The site on the NIPSNAP family protein from Shouchella clausii posed a problem of mixed chemistry. It combined helices bearing aliphatic and aromatic side chains, an isoleucine-rich strand with accessible backbone groups, and scattered glutamates. A binder had to cover the nonpolar surface while accommodating the polar groups among it. All structures and outcomes described here were computational predictions, and none was tested experimentally.

Target sequence: MPIYEVVSGQVILSKRQEFFRLHSEILLPIMKEIKIRPKLMMFTEIGWYGRFIDVYTYENLTDYESKTNILLAHPEIESYYQKIGEAVMGSIQIEIMRDLPYASDWVNNNEREN

Starting nanobody (VHH) sequence: EVQLQASGGGLVQAGGSLRLSCAASGRILPAATMAWFRQAPGKEREFVTAIAKRFGFTSYTDSVKGRFTISRDNAKNTVYLEMNSLKPEDTAVYYCATVNGFNQDRLGLEDIYDYWGQGTQVTVSS

Co-folded model of the target and the binder:
């Protein structure tokens, strides 16, 4: 039964391009190398502008722990976190979530990843 | 089960420095928050600082900004609180606490933390 790490927060709008660059050029290439799979990566279109939500999927808590410990040991990760901290203004949340037992037949389980 | 051991307290003169340690045993997930609270005699326990294990985001209560630094050693499951420019009002029992997850807006709410250490006494004399 998969689990999801949900990371959300508020980007400093004047620094949103740096936030996007840090994710696309530093974080996501490392995650691809380690095989951490983003399920959703979203930014506000309408509403509370500047809010982001990133969802990463893992097979279970052991898979999450193993891959995330490799991520935390990567030589570029501490610099990435320092820089990303300057681009966010607060309301950071990190949660581990799972599918609701009744939702599996309604949610698209066969999504393609590119 | 998680157990937390806070250490490094003591008696120090105003303007001095101390380094507290909080060593964790048991399963601490990468999403965990590690926090320090303190309780002075006759006062409610208050939030001091926290660090997100995964991202290294830190948060500090205003009265300690620029003087206290939280850091982590993920290999040892240990957090440190380096306290500089200590003042008599910093006198308190310092507690470390942890929860799996991070919510920057709720760090000061004692009820979110699942595990607490026994605390270590810090006394700052004039």
């Amino acid at each position: 039964m998969p689990i999801y790490e949900v990371v959300s927060g508020q980007v400093i709008l004047s620094k949103r391009q740096e936030f996007f660059r840090l994710h696309s050029e530093i974080l996501l290439p490392i995650m691809k190398e380690i095989k951490i799979r983003p399920k959703l990566m979203m930014f506000t279109e309408i509403g509370w502008y500047g809010r982001f939500i990133d969802v990463y999927t893992y097979e279970n808590l052991t898979d999450y722990e193993s891959k995330t410990n490799i991520l935390l040991a990567h030589p570029e990760i501490e610099s990435y976190y320092q820089k990303i901290g300057e681009a966010v203004m607060g309301s950071i949340q990190i949660e581990i979530m799972r599918d609701l037992p009744y939702a599996s037949d309604w949610v698209n389980n066969n999504e393609r990843e590119n | 089960e998680v157990q937390l051991q806070a250490s490094g307290g003591g008696l120090v003169q105003a303007g001095g420095s101390l380094r507290l340690s909080c060593a964790a045993s048991g399963r601490i997930l990468p999403a965990a928050t590690m926090a320090w609270f303190r309780q002075a005699p006759g006062k409610e326990r208050e939030f001091v600082t926290a660090i997100a294990k995964r991202f290294g985001f830190t948060s500090y209560t205003d009265s300690v900004k620029g003087r206290f630094t939280i850091s982590r050693d993920n290999a040892k499951n240990t957090v440190y609180l380096e306290m500089n420019s200590l003042k008599p009002e910093d006198t308190a029992v310092y507690y470390c606490a942890t929860v799996n997850g991070f919510n920057q807006d709720r760090l000061g709410l004692e009820d979110i933390y699942d595990y607490w250490g026994q605390g270590t006494q810090v006394t700052v004399s004039s």

Residues were numbered sequentially along each chain, without an antibody numbering scheme. In the starting model, the binder's CDR1 lay against the target helix bearing Tyr64, CDR2 reached Glu5 and Tyr81, and CDR3 ran alongside Gly90 to Ile94. Each design introduced binder mutations into the parent sequence, meaning the best sequence up to that point, and was compared with it.

## Design 1: A31S and Q104R

Relative to the parent sequence, A31S with Q104R made the nanobody a far poorer predicted binder, and it was not retained. In CDR1, Ala31 had hydrogen-bonded through its backbone to target Tyr64 and touched Ile94. In CDR3, Gln104 had lain along target Gly90 to Ile92, hydrogen-bonding to the backbone of Ser91 and Ile92. The mutant could not be placed reliably. A longer, charged arginine may have suited that backbone poorly, although the mutations were not separated.

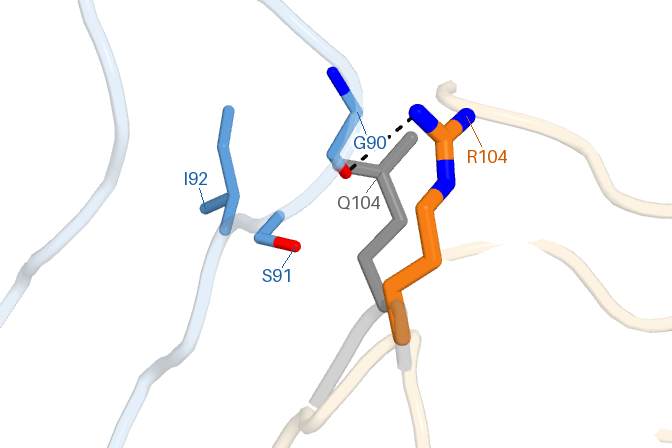
Q104R is shown beside target Gly90, Ser91 and Ile92, with the old side chain gray, the new one orange and target residues blue. In every panel, a dashed line is a polar contact in that particular model; the description keeps to bonds found in a majority of the models.

## Design 2: R27N and D105S

Once R27N and D105S were made, the predicted interaction was undermined, and the parent sequence stood. Arg27 in CDR1 had contacted target Leu61 and formed a salt bridge with Glu65, while Asp105 in CDR3 had hydrogen-bonded to target Ser91. No dependable binding mode emerged. Both replacements were shorter and neutral, so either could have forfeited a polar contact.

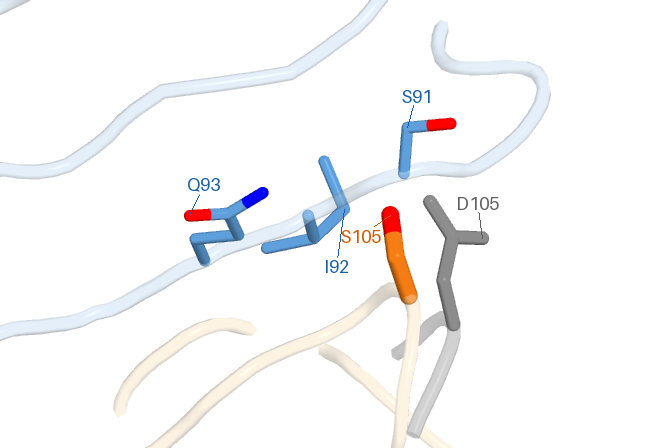
D105S, laid onto the earlier design's pose, is shown near target Ser91, Ile92 and Gln93.

## Design 3: A31S and R54K

Carrying A31S and R54K, the modelled complex appeared more stable, and this became the parent sequence. In CDR2, Lys54 kept arginine's salt bridge to target Glu5 but leaned on Ile94 instead of Tyr81. Ser31 rested against target Tyr64, without alanine's hydrogen bond or Ile94 contact. Binder Arg27 gained a hydrogen bond to target Thr62, and framework Arg72 lost its salt bridge to target Glu78. Neither mutation could be credited alone, but the tolerance of serine pointed to Q104R as the likelier liability in design 1.

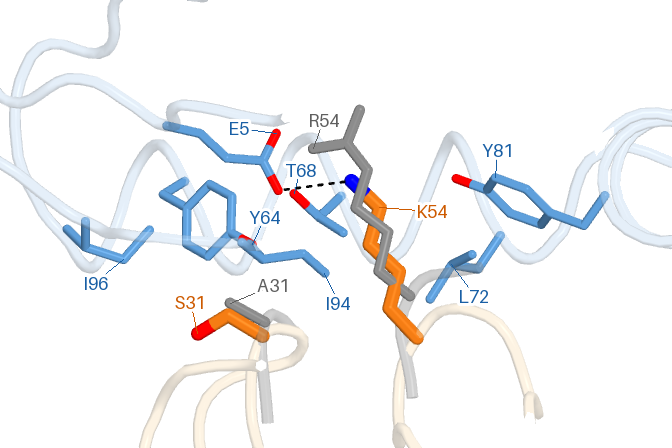
R54K and A31S are shown among target Glu5, Tyr64, Tyr81 and Ile94.

## Design 4: N103Q and D111S

In terms of predicted binding, N103Q with D111S was an improvement, and both CDR3 mutations were carried forward. Asn103 had rested against target Gln93, whereas Gln103 only grazed Ile92 and Gln93. Position 111 had no persistent target contact before or after. In CDR2, Lys54 picked up target Tyr81 and Phe57 picked up Ile92, while binder Asp105 let go of Ser91. The mutated residues' own contacts did not explain the gain.

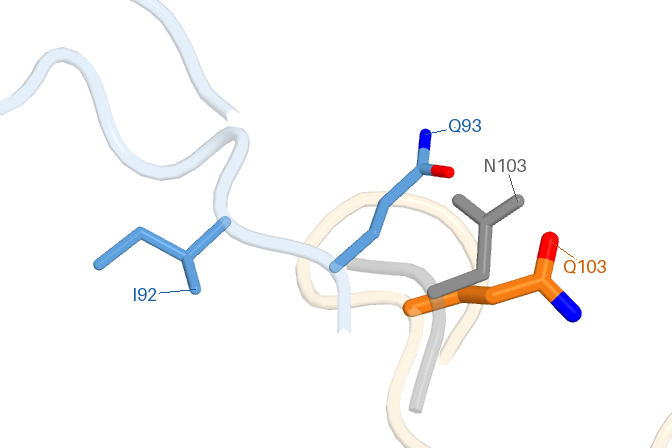
N103Q is shown beside target Ile92 and Gln93.

## Design 5: P30T and F55Y

The P30T and F55Y variant was predicted to bind far worse and was dropped. Pro30 in CDR1 had sat against target Tyr64, Glu65 and Thr68, and Phe55 in CDR2 against Tyr81, Ile92 and Ile94. The mutant's position was uncertain. Removing proline may have loosened CDR1, or the added hydroxyl may have been costly in largely nonpolar surroundings.

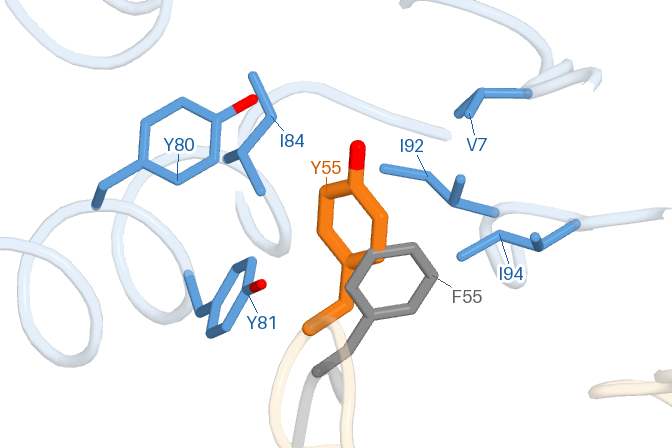
F55Y is shown among target Val7, Tyr81, Ile92 and Ile94.

## Design 6: F102W

Relative to the parent sequence, F102W made the nanobody a much poorer binder in the prediction, and phenylalanine was kept. Like Phe102, the CDR3 tryptophan covered target Ile92 and Ile94 and paired with the Ile94 backbone. It added a hydrogen bond to the Ile92 backbone, while Gln104 lost its side-chain bond there. Binder Ser31 and Phe55 also lost contact with target Ile94 and Ile92, respectively. New hydrogen bonds from Gln104 to target Gln93 and Asp105 to Ser91 evidently did not compensate, suggesting that the indole had displaced its neighbours.

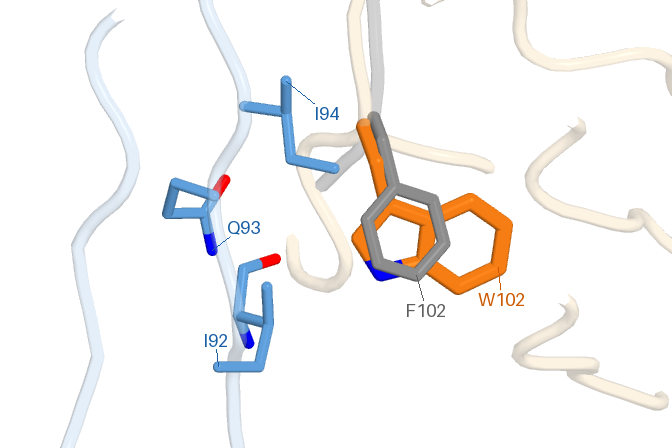
F102W is shown against target Ile92, Gln93 and Ile94.

## Design 7: S31G

Once S31G was made, the computed interaction was severely undermined, and serine was retained. Ser31 in CDR1 had nestled against target Ile94 and Ile96, but the glycine variant adopted no trustworthy pose. Since alanine had also supported a complex, the loss probably reflected the missing β-carbon or greater loop flexibility.

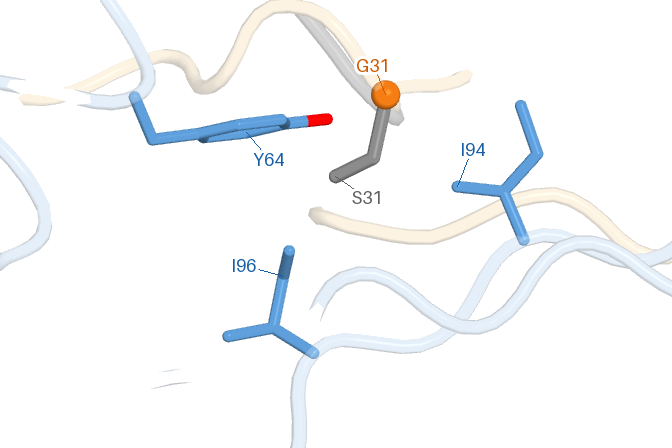
S31G is shown near target Tyr64, Ile94 and Ile96.

## Design 8: G101K

Carrying G101K, the predicted complex appeared far less stable, leaving the parent sequence unchanged. Gly101 in CDR3 had only brushed target Ile94, and the lysine variant could not be located with confidence. There may have been no room for a long, charged side chain, or the loop may have needed a backbone conformation favoured by glycine.

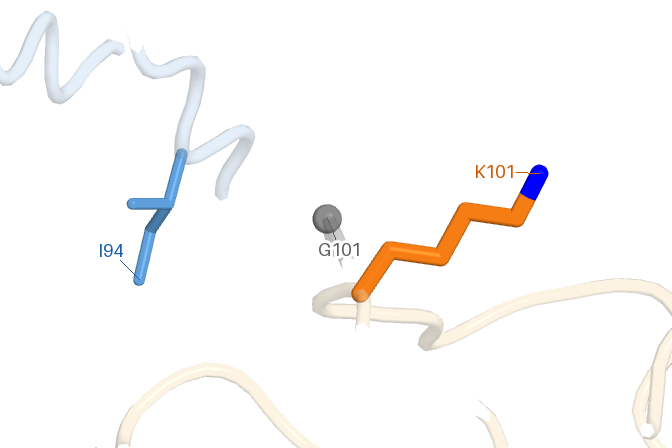
G101K is shown beside target Ile94.

## Design 9: L29K and F57D

In terms of predicted binding, L29K with F57D was a large step backward, and neither was kept. Leu29 in CDR1 had lain against target Leu61 and Glu65, and Phe57 in CDR2 against Gly85 and Ile92. No reliable complex was obtained. Both mutations replaced hydrophobic side chains with charges, which are costly to desolvate, so either could have been responsible.

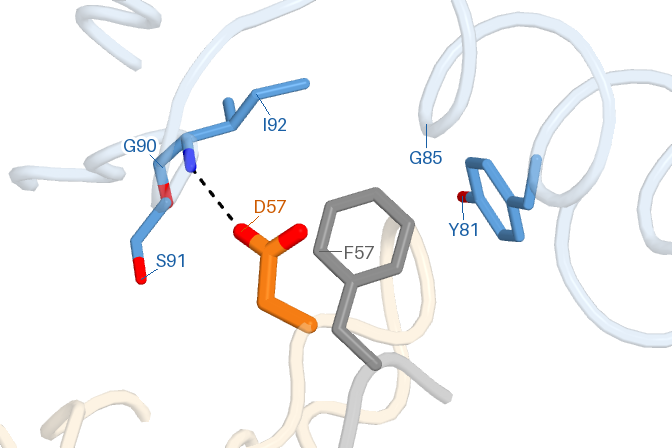
F57D is shown near target Tyr81, Gly85 and Ile92.

## Design 10: L29F and Q103N

The L29F and Q103N variant was expected to bind worse and was set aside. Phe29 preserved leucine's contacts with target Leu61 and Glu65, and the restored Asn103 again met Gln93. However, binder Arg27 lost target Leu61 and Ser31 lost Ile94. The ring may have shifted CDR1, although the reversion in CDR3 could also have contributed.

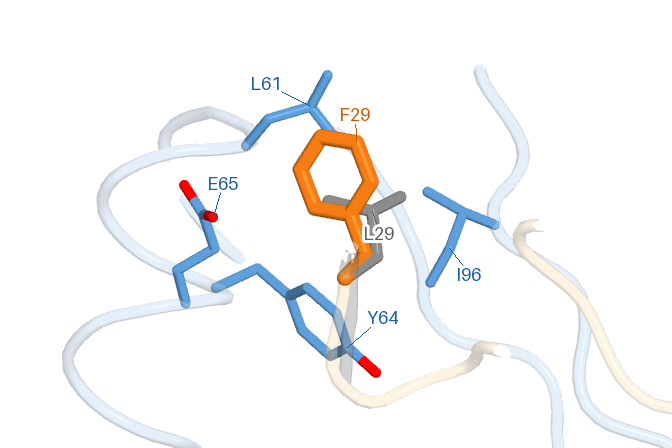
L29F is shown against target Leu61, Tyr64 and Glu65.

## Design 11: F102Y

Relative to the parent sequence, F102Y made the nanobody a roughly equivalent predicted binder, so Phe102 remained. Tyrosine reproduced the contacts with target Ile92 and Ile94 and the backbone pairing with Ile94. Together with design 6, this suggested that the position accepted a six-membered ring, with or without a hydroxyl, more readily than a fused one.

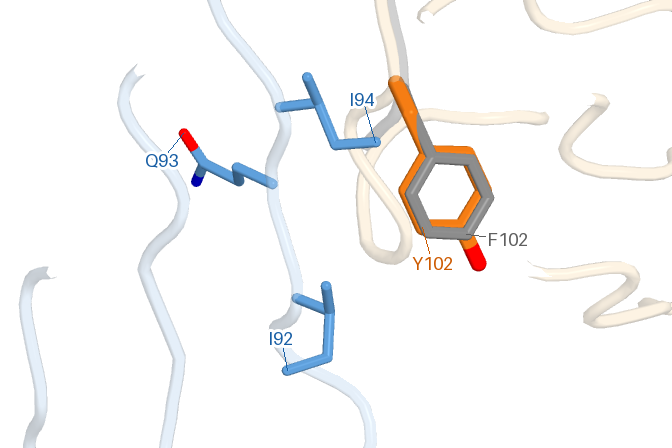
F102Y is shown against target Ile92, Gln93 and Ile94.

## Design 12: F57W

Once F57W was made, the predicted interaction was greatly strengthened, and this became the parent sequence. Trp57 in CDR2 kept phenylalanine's contacts with target Gly85 and Ile92, reached Ile84, and hydrogen-bonded to the backbone of Tyr81. Binder Ser31 also gained a backbone hydrogen bond to target Tyr64, and Asp105 returned to Ser91. The indole probably suited this site by covering more nonpolar surface while offering its NH to a helix carbonyl.

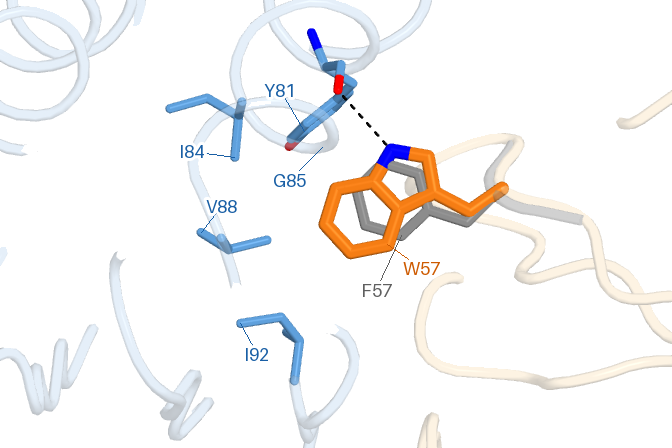
F57W is shown among target Tyr81, Ile84, Gly85 and Ile92.

## Design 13: K54R

Carrying K54R, the modelled complex appeared less stable, and lysine was retained. Both residues formed the salt bridge with target Glu5 and contacted Tyr81 and Ile94. Arginine added a hydrogen bond to Tyr81 but lost lysine's contact with Thr68. This isolated reversion suggested that the slimmer lysine fitted better than a broad guanidinium group, and that it had contributed to the gain in design 3.

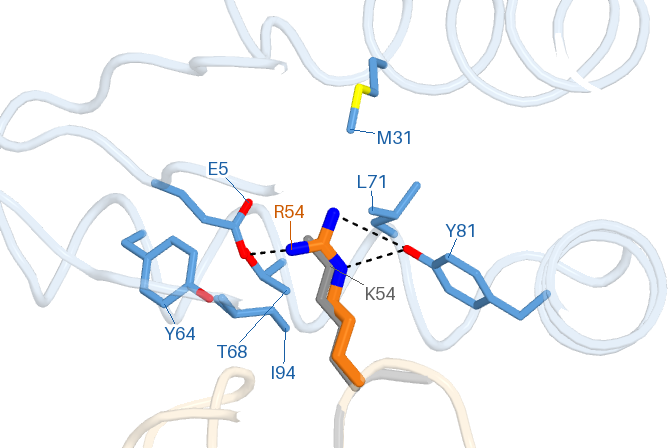
K54R is shown among target Glu5, Thr68, Tyr81 and Ile94.

## Design 14: S31T and Q103N

In terms of computed binding, S31T with Q103N was a major step backward and was not adopted. Thr31 kept serine's contacts with target Tyr64, Ile94 and Ile96 but lost the backbone hydrogen bond to Tyr64, and binder Arg27 lost its bond to Thr62. Asn103 again settled against target Gln93. The extra methyl group may have nudged CDR1 away from the helix, but Q103N, shared with design 10, could not be excluded.

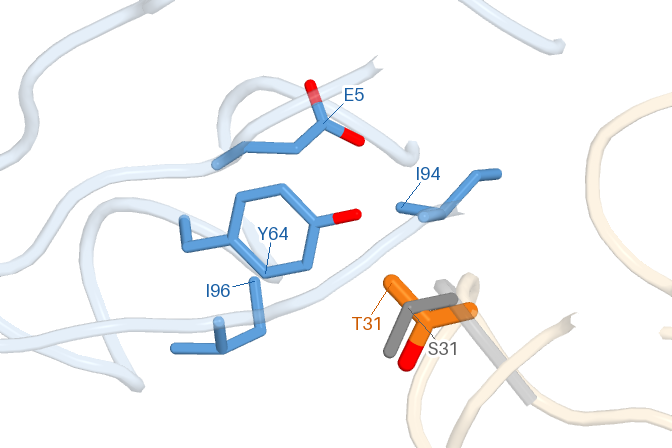
S31T is shown among target Tyr64, Ile94 and Ile96.

## Design 15: K54Y and F55Y

The K54Y and F55Y variant was predicted to bind much worse and was discarded. Lys54 had paired with target Glu5, and both CDR2 residues had contacted Tyr81 and Ile94. The mutant had no well-defined placement. Tyr54 could not supply the salt bridge, and F55Y had now featured in two large losses, although never alone.

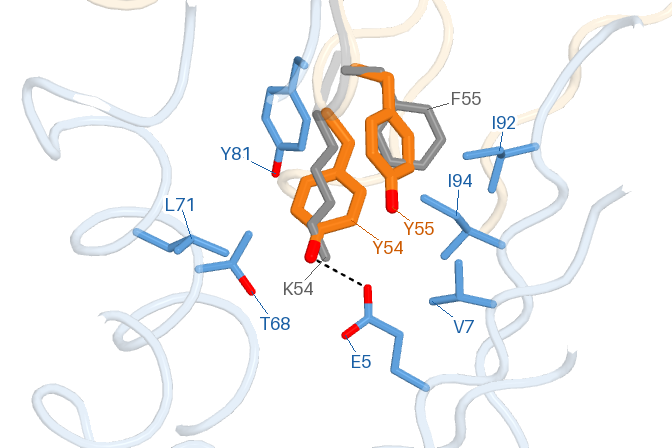
K54Y and F55Y are shown among target Glu5, Tyr81, Ile92 and Ile94.

## Design 16: L29W and F55M

Relative to the parent sequence, L29W with F55M made the nanobody a far poorer predicted binder, and neither was carried forward. Trp29 still touched target Leu61 and Glu65, but binder Arg27 lost Leu61 and Thr62, and Ser31 lost Ile94. Met55 kept target Tyr81 and Ile94 but not Ile92. As in design 10, an aromatic residue at position 29 may have displaced CDR1, and methionine may have filled phenylalanine's space incompletely.

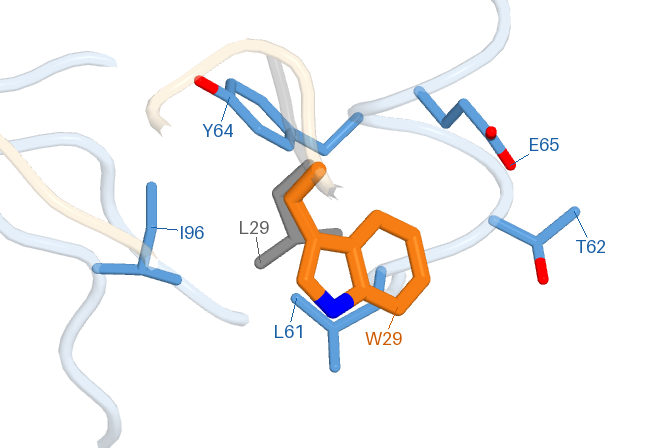
L29W is shown near target Leu61, Thr62 and Glu65.

## Requirements of the site

Design 12 was the best overall. It carried A31S, R54K, F57W, N103Q and D111S, had a confidently modelled interface, and was predicted to bind far better than the starting nanobody.

Final sequence: EVQLQASGGGLVQAGGSLRLSCAASGRILPSATMAWFRQAPGKEREFVTAIAKKFGWTSYTDSVKGRFTISRDNAKNTVYLEMNSLKPEDTAVYYCATVNGFQQDRLGLESIYDYWGQGTQVTVSS

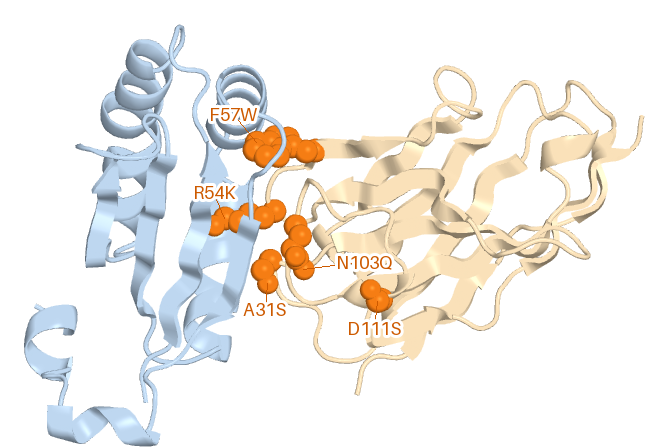
The whole final complex is shown with the target pale blue, the binder pale orange and side chains that differ from the start as orange spheres.

The predictions favoured aromatic coverage of target Ile92 and Ile94, sized to each binder position: phenylalanine at 55, phenylalanine or tyrosine at 102, and tryptophan at 57, where it also engaged the target's Tyr81 backbone. Lysine was preferred to arginine at 54, opposite target Glu5. Small residues suited the binder positions beside target Ile94, with serine at 31 and glycine at 101. The best design also retained Arg27, Leu29 and Pro30 against the target helix and Gln104 along the target backbone, although these were only ever mutated in combination.

The clearest changes to avoid, according to the predictions, were glycine at 31, lysine at 101 and tryptophan at 102. Paired mutations also cautioned against charged or aromatic residues at 29, threonine at 31, tyrosine or methionine at 55, aspartate at 57 and arginine at 104. An added hydrogen bond accompanied a predicted gain when the surrounding contacts were preserved, but not when they were given up.